User: How can a nanobody grip a greasy patch bordered by positive charges? The target is an ATP-dependent endonuclease from Pseudomonadota.

Target: MALAKKIVLVEGPSDEIVFERFFRDMFGKRPMEMGIDVISMRGLSLSRCLEFCAALDKPVAAMRDNDGADPSELRANVEQWLSTGKREVFIGDVAHGQTLEPQLVRHNSEAALRALLGITMAADVDKWMAREKTEAAIRIAGAEATLTPPDYMRRAATFIYG

Starting nanobody: QVQLQESGGGLVQAGGSLRLSCAVSGIDIRDFVSYWYRQAPGKQRELVAIIFLGDSRLYADSAKGRFTISRDNTKNTVYLQMDNLKPEDTAVYYCNAENLEAKYWGQGTQVTVSS

Co-folded model of the target and the binder:
Amino acid sequence: MALAKKIVLVEGPSDEIVFERFFRDMFGKRPMEMGIDVISMRGLSLSRCLEFCAALDKPVAAMRDNDGADPSELRANVEQWLSTGKREVFIGDVAHGQTLEPQLVRHNSEAALRALLGITMAADVDKWMAREKTEAAIRIAGAEATLTPPDYMRRAATFIYG
Amino acid sequence: QVQLQESGGGLVQAGGSLRLSCAVSGIDIRDFVSYWYRQAPGKQRELVAIIFLGDSRLYADSAKGRFTISRDNTKNTVYLQMDNLKPEDTAVYYCNAENLEAKYWGQGTQVTVSS
């Protein structure tokens, strides 16, 4: 394609699927229509992915789980590859959980997710979603109802949209 | 023993095409991110293309629209299709495979594009 390529880095396939739906909900277009490639970082560290994106001089919005660590420290670890207005990392707030699934619950509600996902009597929606990551992502992406994106995904989408 | 063996280089006239192959043994390319790099005489090695585990692809601006990275998992081989070649594409091309545990390089194959 002739359009300038921008990059969104996500941790895995379920993050990719969910992000693409949220992006379309926010902007009415898929990332690809805006010249944005959404790429899963599986197999490489965030630092390594940002390193080669910097070498290629690409605009990047990277997203990662906090995994219980301080987001400001996680950002500092990759700061050498960041560039104001061009390459940035967006990390989930520890207050909203360590990974995507609790983040979704905190921004929407357990009831909304159960209804959207078709979960009836499961003990925890978080546990179901963590076990069924790909299926949960597909159901979210295909649902008629919309969800509120976690703040870090919303910020990443707004950043790369430009 | 891990081995990455490039082939398919050679001399080609500007505007022509070449297909580079990187035959991999000792590891499964499905577990690695694969790359093509190139190095022209007197210049630093530069990244040309990447193919990720999920088959997403990324290209340097100099290669975009002309080069295509791909792989055949049944042959454990990574490819670089190079179309509309220009003299500035002349370089030794290296394949590279990387994951969180290991990084492996091939020995390189020469591509020479005459005007």
């Amino acid at each position: 394609m002739a359009l300038a390529k921008k990059i969104v880095l996500v941790e895995g396939p379920s993050d990719e699927i969910v992000f693409e739906r949220f992006f379309r909900d926010m902007f009415g277009k898929r990332p690809m229509e805006m010249g944005i490639d959404v790429i899963s970082m599986r197999g490489l560290s965030l630092s390594r992915c940002l390193e080669f994106c910097a070498a290629l001089d690409k605009p990047v919005a990277a997203m990662r789980d906090n995994d219980g660590a301080d987001p400001s420290e996680l950002r500092a670890n990759v700061e050498q590859w960041l560039s104001t207005g061009k390459r940035e990392v967006f990390i989930g707030d520890v207050a909203h959980g360590q990974t995507l699934e609790p983040q979704l619950v905190r921004h929407n509600s357990e009831a909304a997710l159960r209804a959207l996902l078709g979960i009836t009597m499961a003990a925890d929606v978080d546990k179901w979603m963590a076990r069924e990551k790909t299926e949960a992502a597909i159901r979210i992406a295909g649902a008629e109802a919309t969800l509120t994106p976690p703040d870090y995904m919303r910020r990443a989408a707004t950043f790369i949209y430009g | 023993q891990v081995q990455l063996q490039e082939s398919g280089g050679g001399l080609v006239q500007a505007g022509g095409s070449l297909r580079l192959s990187c035959a991999v043994s000792g590891i499964d390319i499905r577990d690695f991110v694969s790359y093509w790099y190139r190095q022209a005489p007197g210049k630093q090695r530069e990244l040309v293309a990447i193919i990720f585990l999920g088959d997403s692809r990324l290209y340097a601006d100099s290669a975009k629209g002309r080069f295509t990275i791909s792989r055949d998992n049944t042959k454990n081989t990574v490819y670089l299709q190079m179309d509309n070649l220009k003299p500035e594409d002349t370089a030794v091309y290296y394949c590279n495979a990387e994951n969180l545990e290991a990084k492996y390089w091939g020995q390189g194959t020469q591509v020479t594009v005459s005007s």

Reply: It has to cover the target's I7, I39, L44, F52 and L56 while accommodating R42, R48 and K58. Numbering runs sequentially along each chain, without an antibody scheme. All structures and binding changes here are computed, not measured.

User: The first trial changes the binder's S to T at position 56, in CDR2. What happens?

Reply: The predicted effect is negative. Threonine keeps serine's contact with target I39 and adds D37, but binder Y59 loses its backbone hydrogen bond to target K58. The extra methyl may nudge the loop.

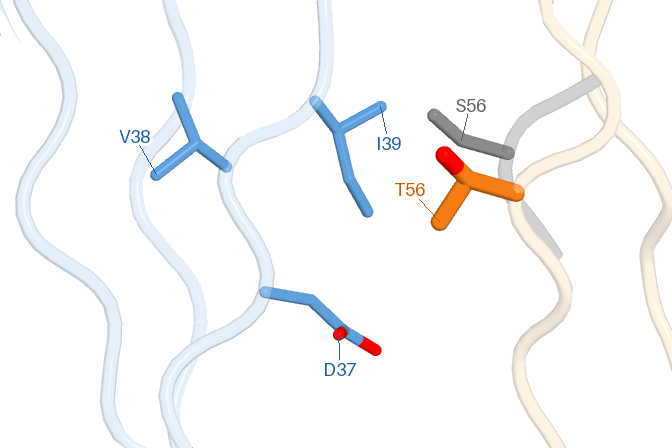
S to T at 56 near target D37 and I39, with the old side chain gray, the new orange and target residues blue. The close-ups each come from a single predicted structure, whose polar contacts are dashed; the description keeps to bonds found in a majority of the models.

User: What about L to V at position 58, also in CDR2?

Reply: The modelled interface deteriorates sharply. Leucine lies against target I7, F52 and L56, whereas the valine variant has no reliable pose. Valine is probably too short to span them.

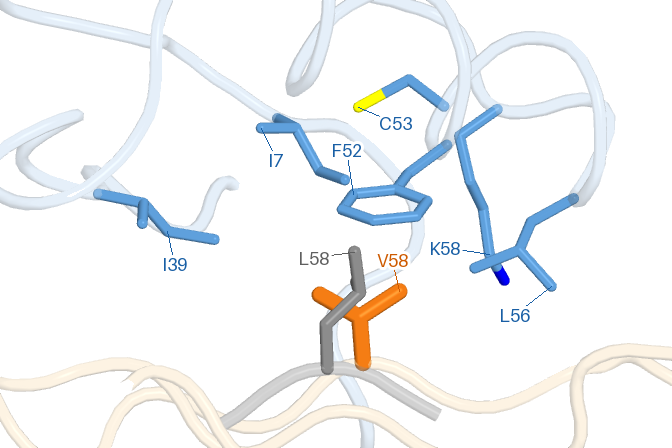
L to V at 58, with target I7, F52 and L56.

User: And F to W at 52, L to T at 53 and R to K at 57, all in CDR2?

Reply: Together they are predicted to be very damaging. Tryptophan keeps target I39 but trades target F52 for C49, and threonine withdraws from target R42. Position 57 only grazes target D37 either way. Binder Y59 again loses its hydrogen bond, and no single substitution can be blamed.

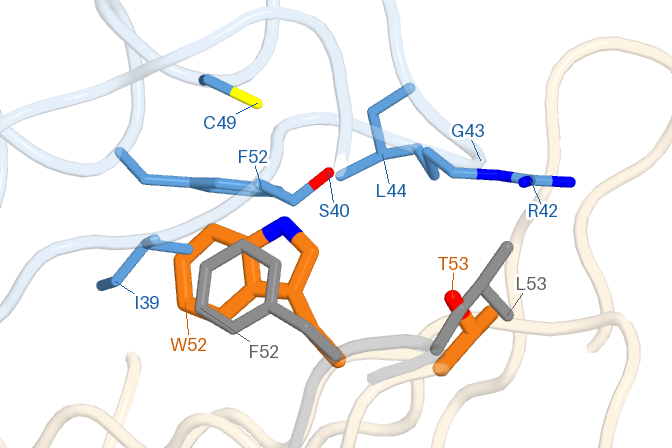
F to W at 52 and L to T at 53, with target I39, R42, C49 and F52.

User: Next comes V to K at 33, F to M at 52 and L to G at 100.

Reply: The predicted effect is strongly negative, with no dependable pose. In the current lead, V33 in CDR1 touches target L44, binder F52 covers target I39 and F52, and L100 in CDR3 rests on target G43, L44 and S45. Adding charge while stripping hydrophobic surface plausibly undermines that cluster.

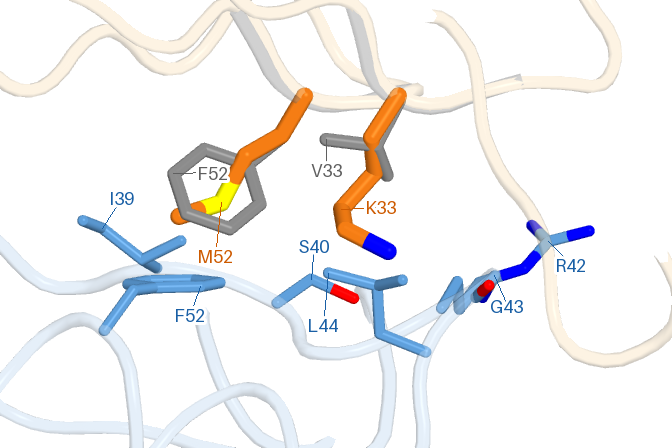
V to K at 33 and F to M at 52, overlaid on the earlier pose near target I39, L44 and F52.

User: How about F to W at 52, L to K at 53 and L to T at 100?

Reply: The modelled interface deteriorates severely, and the binder cannot be placed with confidence. Lysine could repel target R42, which L53 leaned on, though the bulkier ring or shorter threonine could also disrupt packing.

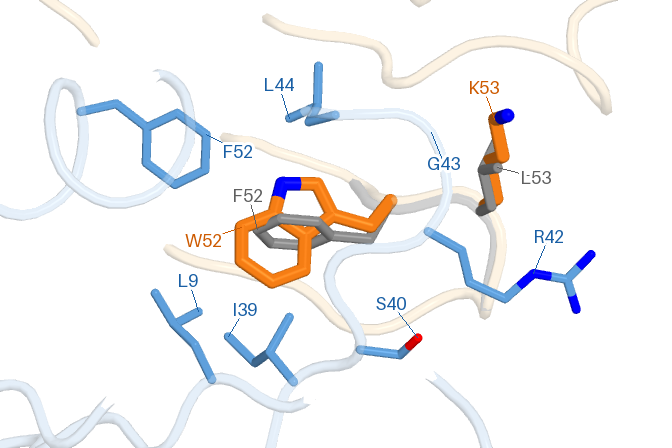
F to W at 52 and L to K at 53, overlaid on the earlier pose near target I39, R42 and F52.

User: Suppose we take V to Q at 33, L to Y at 53 and L to M at 58?

Reply: This trial is predicted to be highly damaging. The original aliphatic side chains meet target L44, R42 and the patch around I7, respectively. With no trustworthy new pose, the cause stays unresolved.

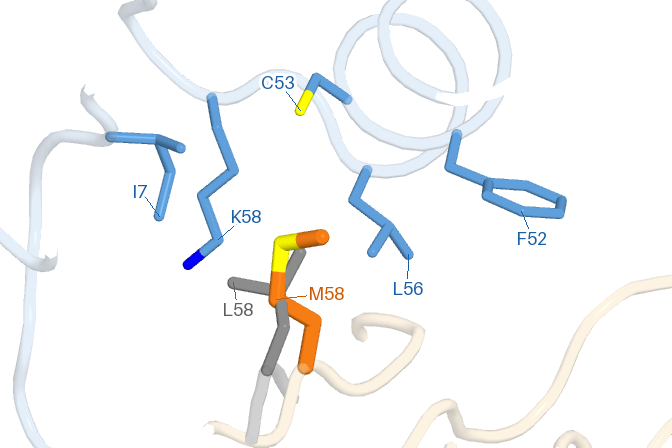
L to M at 58, with target I7, F52 and L56.

User: What does Y to L at position 35, in CDR1, do?

Reply: The modelled interface improves, making this the current lead. Leucine touches target F52, as tyrosine did. Binder F52 shifts from target F52 to L44, while binder E98 loses contact with L44. A smaller, nonpolar side chain may let the surfaces settle together better.

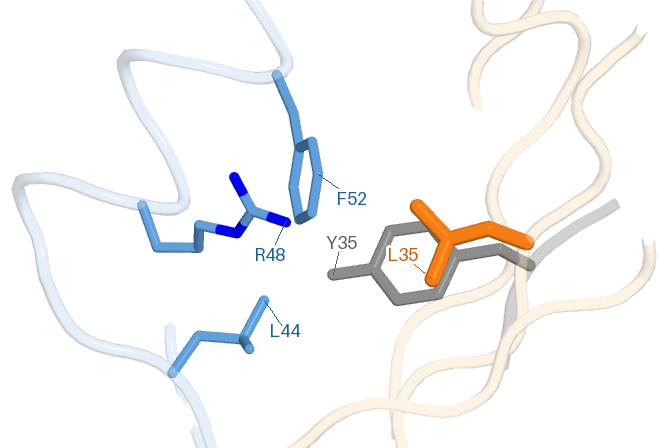
Y to L at 35, with target L44, R48 and F52.

User: Now I to L at 50, G to N at 54 and R to Y at 57, in CDR2?

Reply: The predicted effect is negative. Position 50 still meets target F52, and position 54 brushes target S40 instead of R42. Tyrosine makes a backbone hydrogen bond with target K5, and binder E98 regains L44. However, binder L53 loses target R42, which may outweigh those gains.

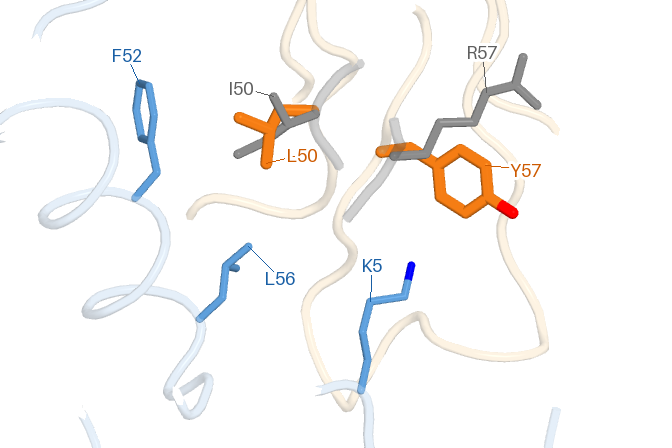
I to L at 50 and R to Y at 57, with target K5, F52 and L56.

User: And V to L at 33, R to I at 57 and L to E at 100?

Reply: These are predicted to be tolerated, leaving the current lead in place. L33 reaches target F52 as well as L44, while position 57 stays peripheral. Glutamate keeps target G43 and L44 but loses S45 and the backbone hydrogen bond to G43. Binder F52 also loses packing on target L44, and E98 on R48. Gains and losses may cancel.

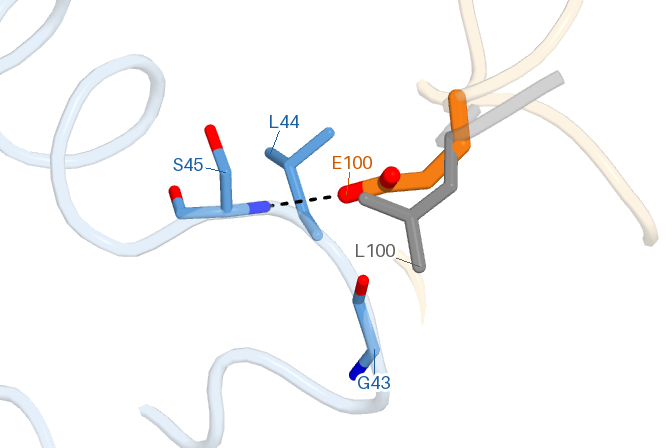
L to E at 100, with target G43, L44 and S45.

User: What about L to I at position 53 alone?

Reply: The predicted effect is neutral, so the current lead stands. Both isomers rest against target R42, presumably offering it similar nonpolar surface.

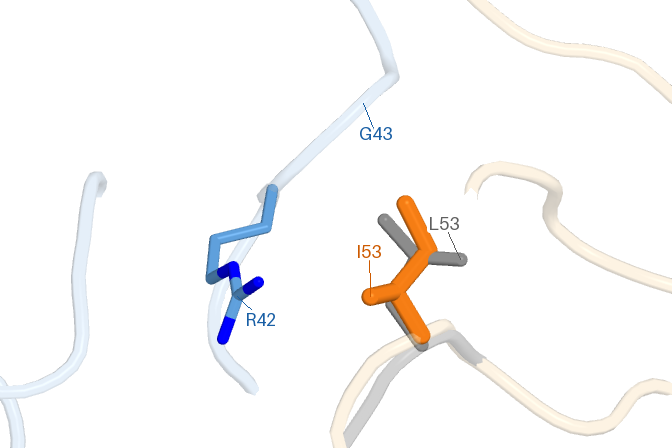
L to I at 53, with target R42 and G43.

User: And L to T at that position?

Reply: That substitution is predicted to be damaging. Threonine hydrogen-bonds to the backbone of target R42 but gives up leucine's packing. Nonpolar contact appears to be worth more here.

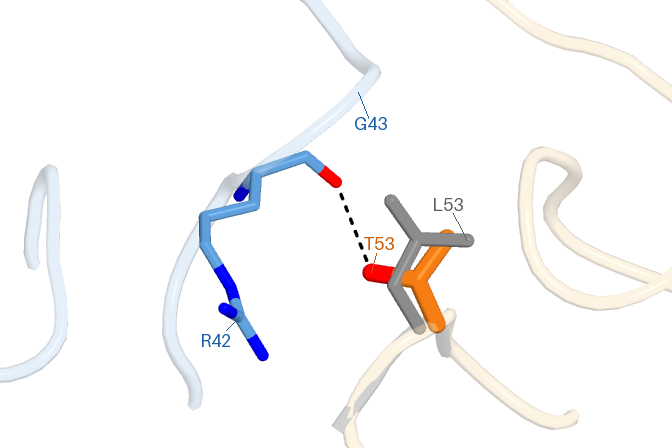
L to T at 53, with target R42 and G43.

User: Then L to I at 53, R to I at 57 and K to L at 103?

Reply: The combination is predicted to be advantageous and becomes the current lead. I53 stays against target R42, I57 scarcely reaches target D37, and binder E98 regains target L44. In CDR3, K103 sat near the like-charged target R48, whereas leucine makes no lasting contact. Relieving that repulsion is a plausible explanation, though no trial isolates it.

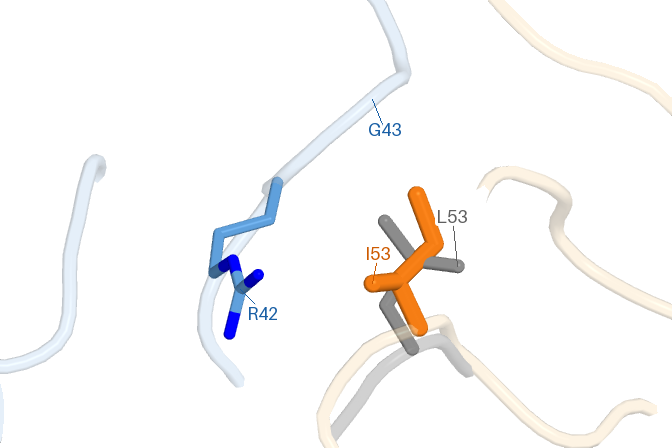
L to I at 53, with target R42 and G43.

User: What follows from F to K at position 52?

Reply: The modelled interface deteriorates drastically, leaving no credible pose. The ring lay against target I39 and L44, and lysine would probably bury a charge between them.

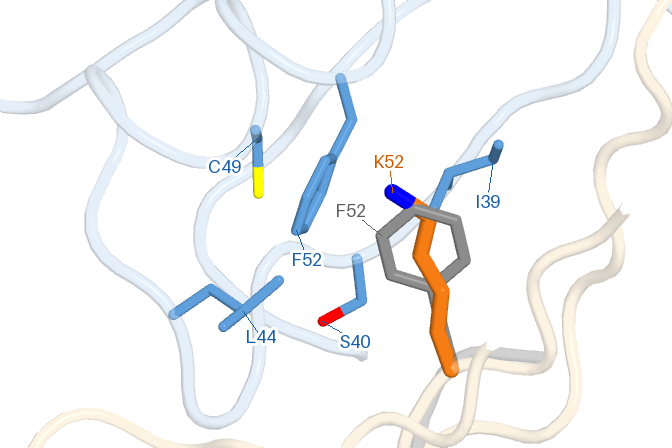
F to K at 52, overlaid on the earlier pose near target I39, L44 and F52.

User: How do V to L at 33, Y to S at 59 and L to F at 100 fare?

Reply: Their predicted effect is strongly negative. L33 adds target F52, S59 keeps the backbone bond to target K58, and F100 retains leucine's contacts. Binder F52 loses packing on target L44, and E98 on R48, but both losses also occurred in the tolerated trial containing L33. The contacts therefore do not explain the drop.

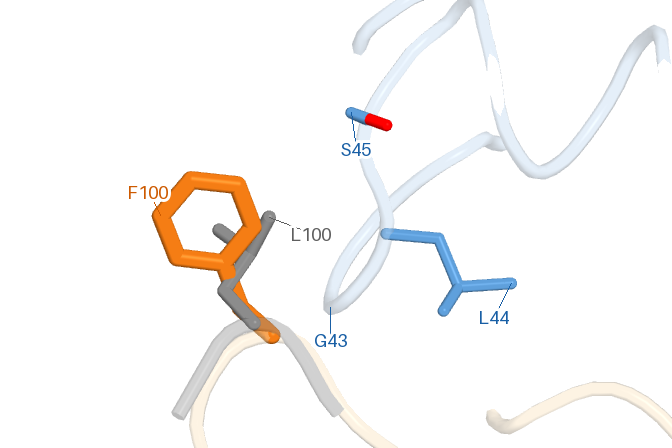
L to F at 100, with target G43, L44 and S45.

User: Consider F to R at 52, L to M at 58 and E to D at 98.

Reply: They are predicted to be severely damaging, and no convincing pose emerges. Arginine brings charge to a hydrophobic spot, methionine replaces a leucine now touching target I7, I39 and L56, and aspartate shortens the CDR3 side chain salt-bridged to target R48. Any could contribute.

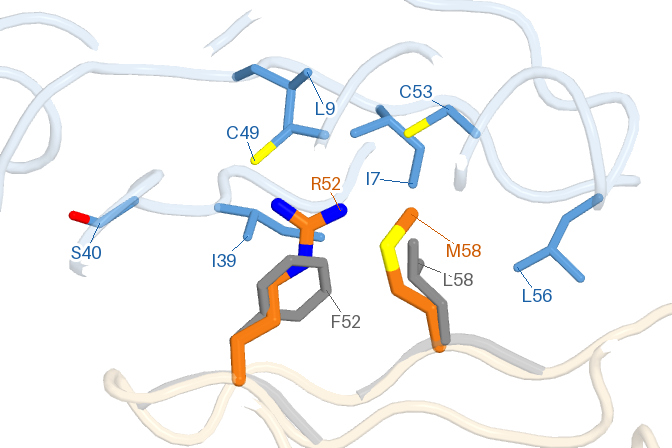
F to R at 52 and L to M at 58, overlaid on the earlier pose near target I7, I39 and L56.

User: And L to M at 35, L to W at 58 and E to W at 98?

Reply: The modelled interface deteriorates greatly, again without a reliable pose. Methionine replaces the leucine against target F52, W58 may crowd the patch around target I7, and W98 cannot form the salt bridge to target R48. Their shares cannot be separated.

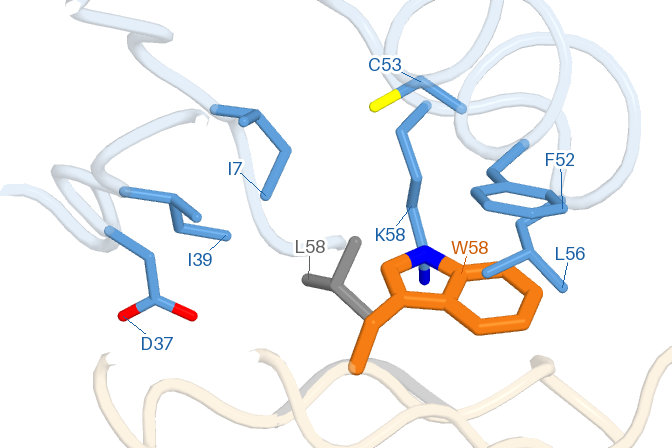
L to W at 58, overlaid on the earlier pose near target I7, I39 and L56.

User: Which design comes out best, and what does this target want?

Reply: The best carries Y to L at 35, L to I at 53, R to I at 57 and K to L at 103. Its interface is confidently modelled, and its predicted binding is far better than the starting nanobody's.

Final nanobody: QVQLQESGGGLVQAGGSLRLSCAVSGIDIRDFVSLWYRQAPGKQRELVAIIFIGDSILYADSAKGRFTISRDNTKNTVYLQMDNLKPEDTAVYYCNAENLEALYWGQGTQVTVSS

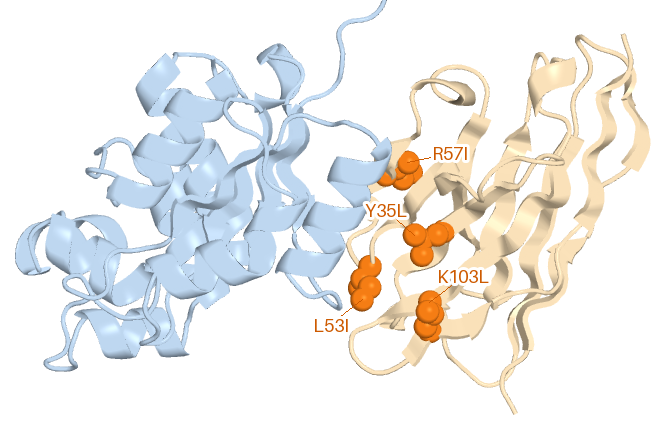
The final complex, with the target pale blue, the binder pale orange and the changed side chains as orange spheres.

The predictions favor a hydrophobic core: binder L35, L47 and I50 on target F52, binder F52 against target I39 and L44, and binder L58 against target I7, I39 and L56. Binder V33 and L100 cover target L44, and position 53 prefers leucine or isoleucine beside target R42.

At the rim, the favored design pairs binder E98 with target R48 and binder D61 with target K58. It also keeps backbone hydrogen bonds from binder Y59 to target K58 and from binder L100 to target G43. Uncharged residues at 57 and 103 appear helpful, though they were never tested singly.

The predictions argue against positive charge at binder position 52, shortening L58, and threonine at 53 or 56. An added hydrogen bond does not appear to repay lost packing at this site.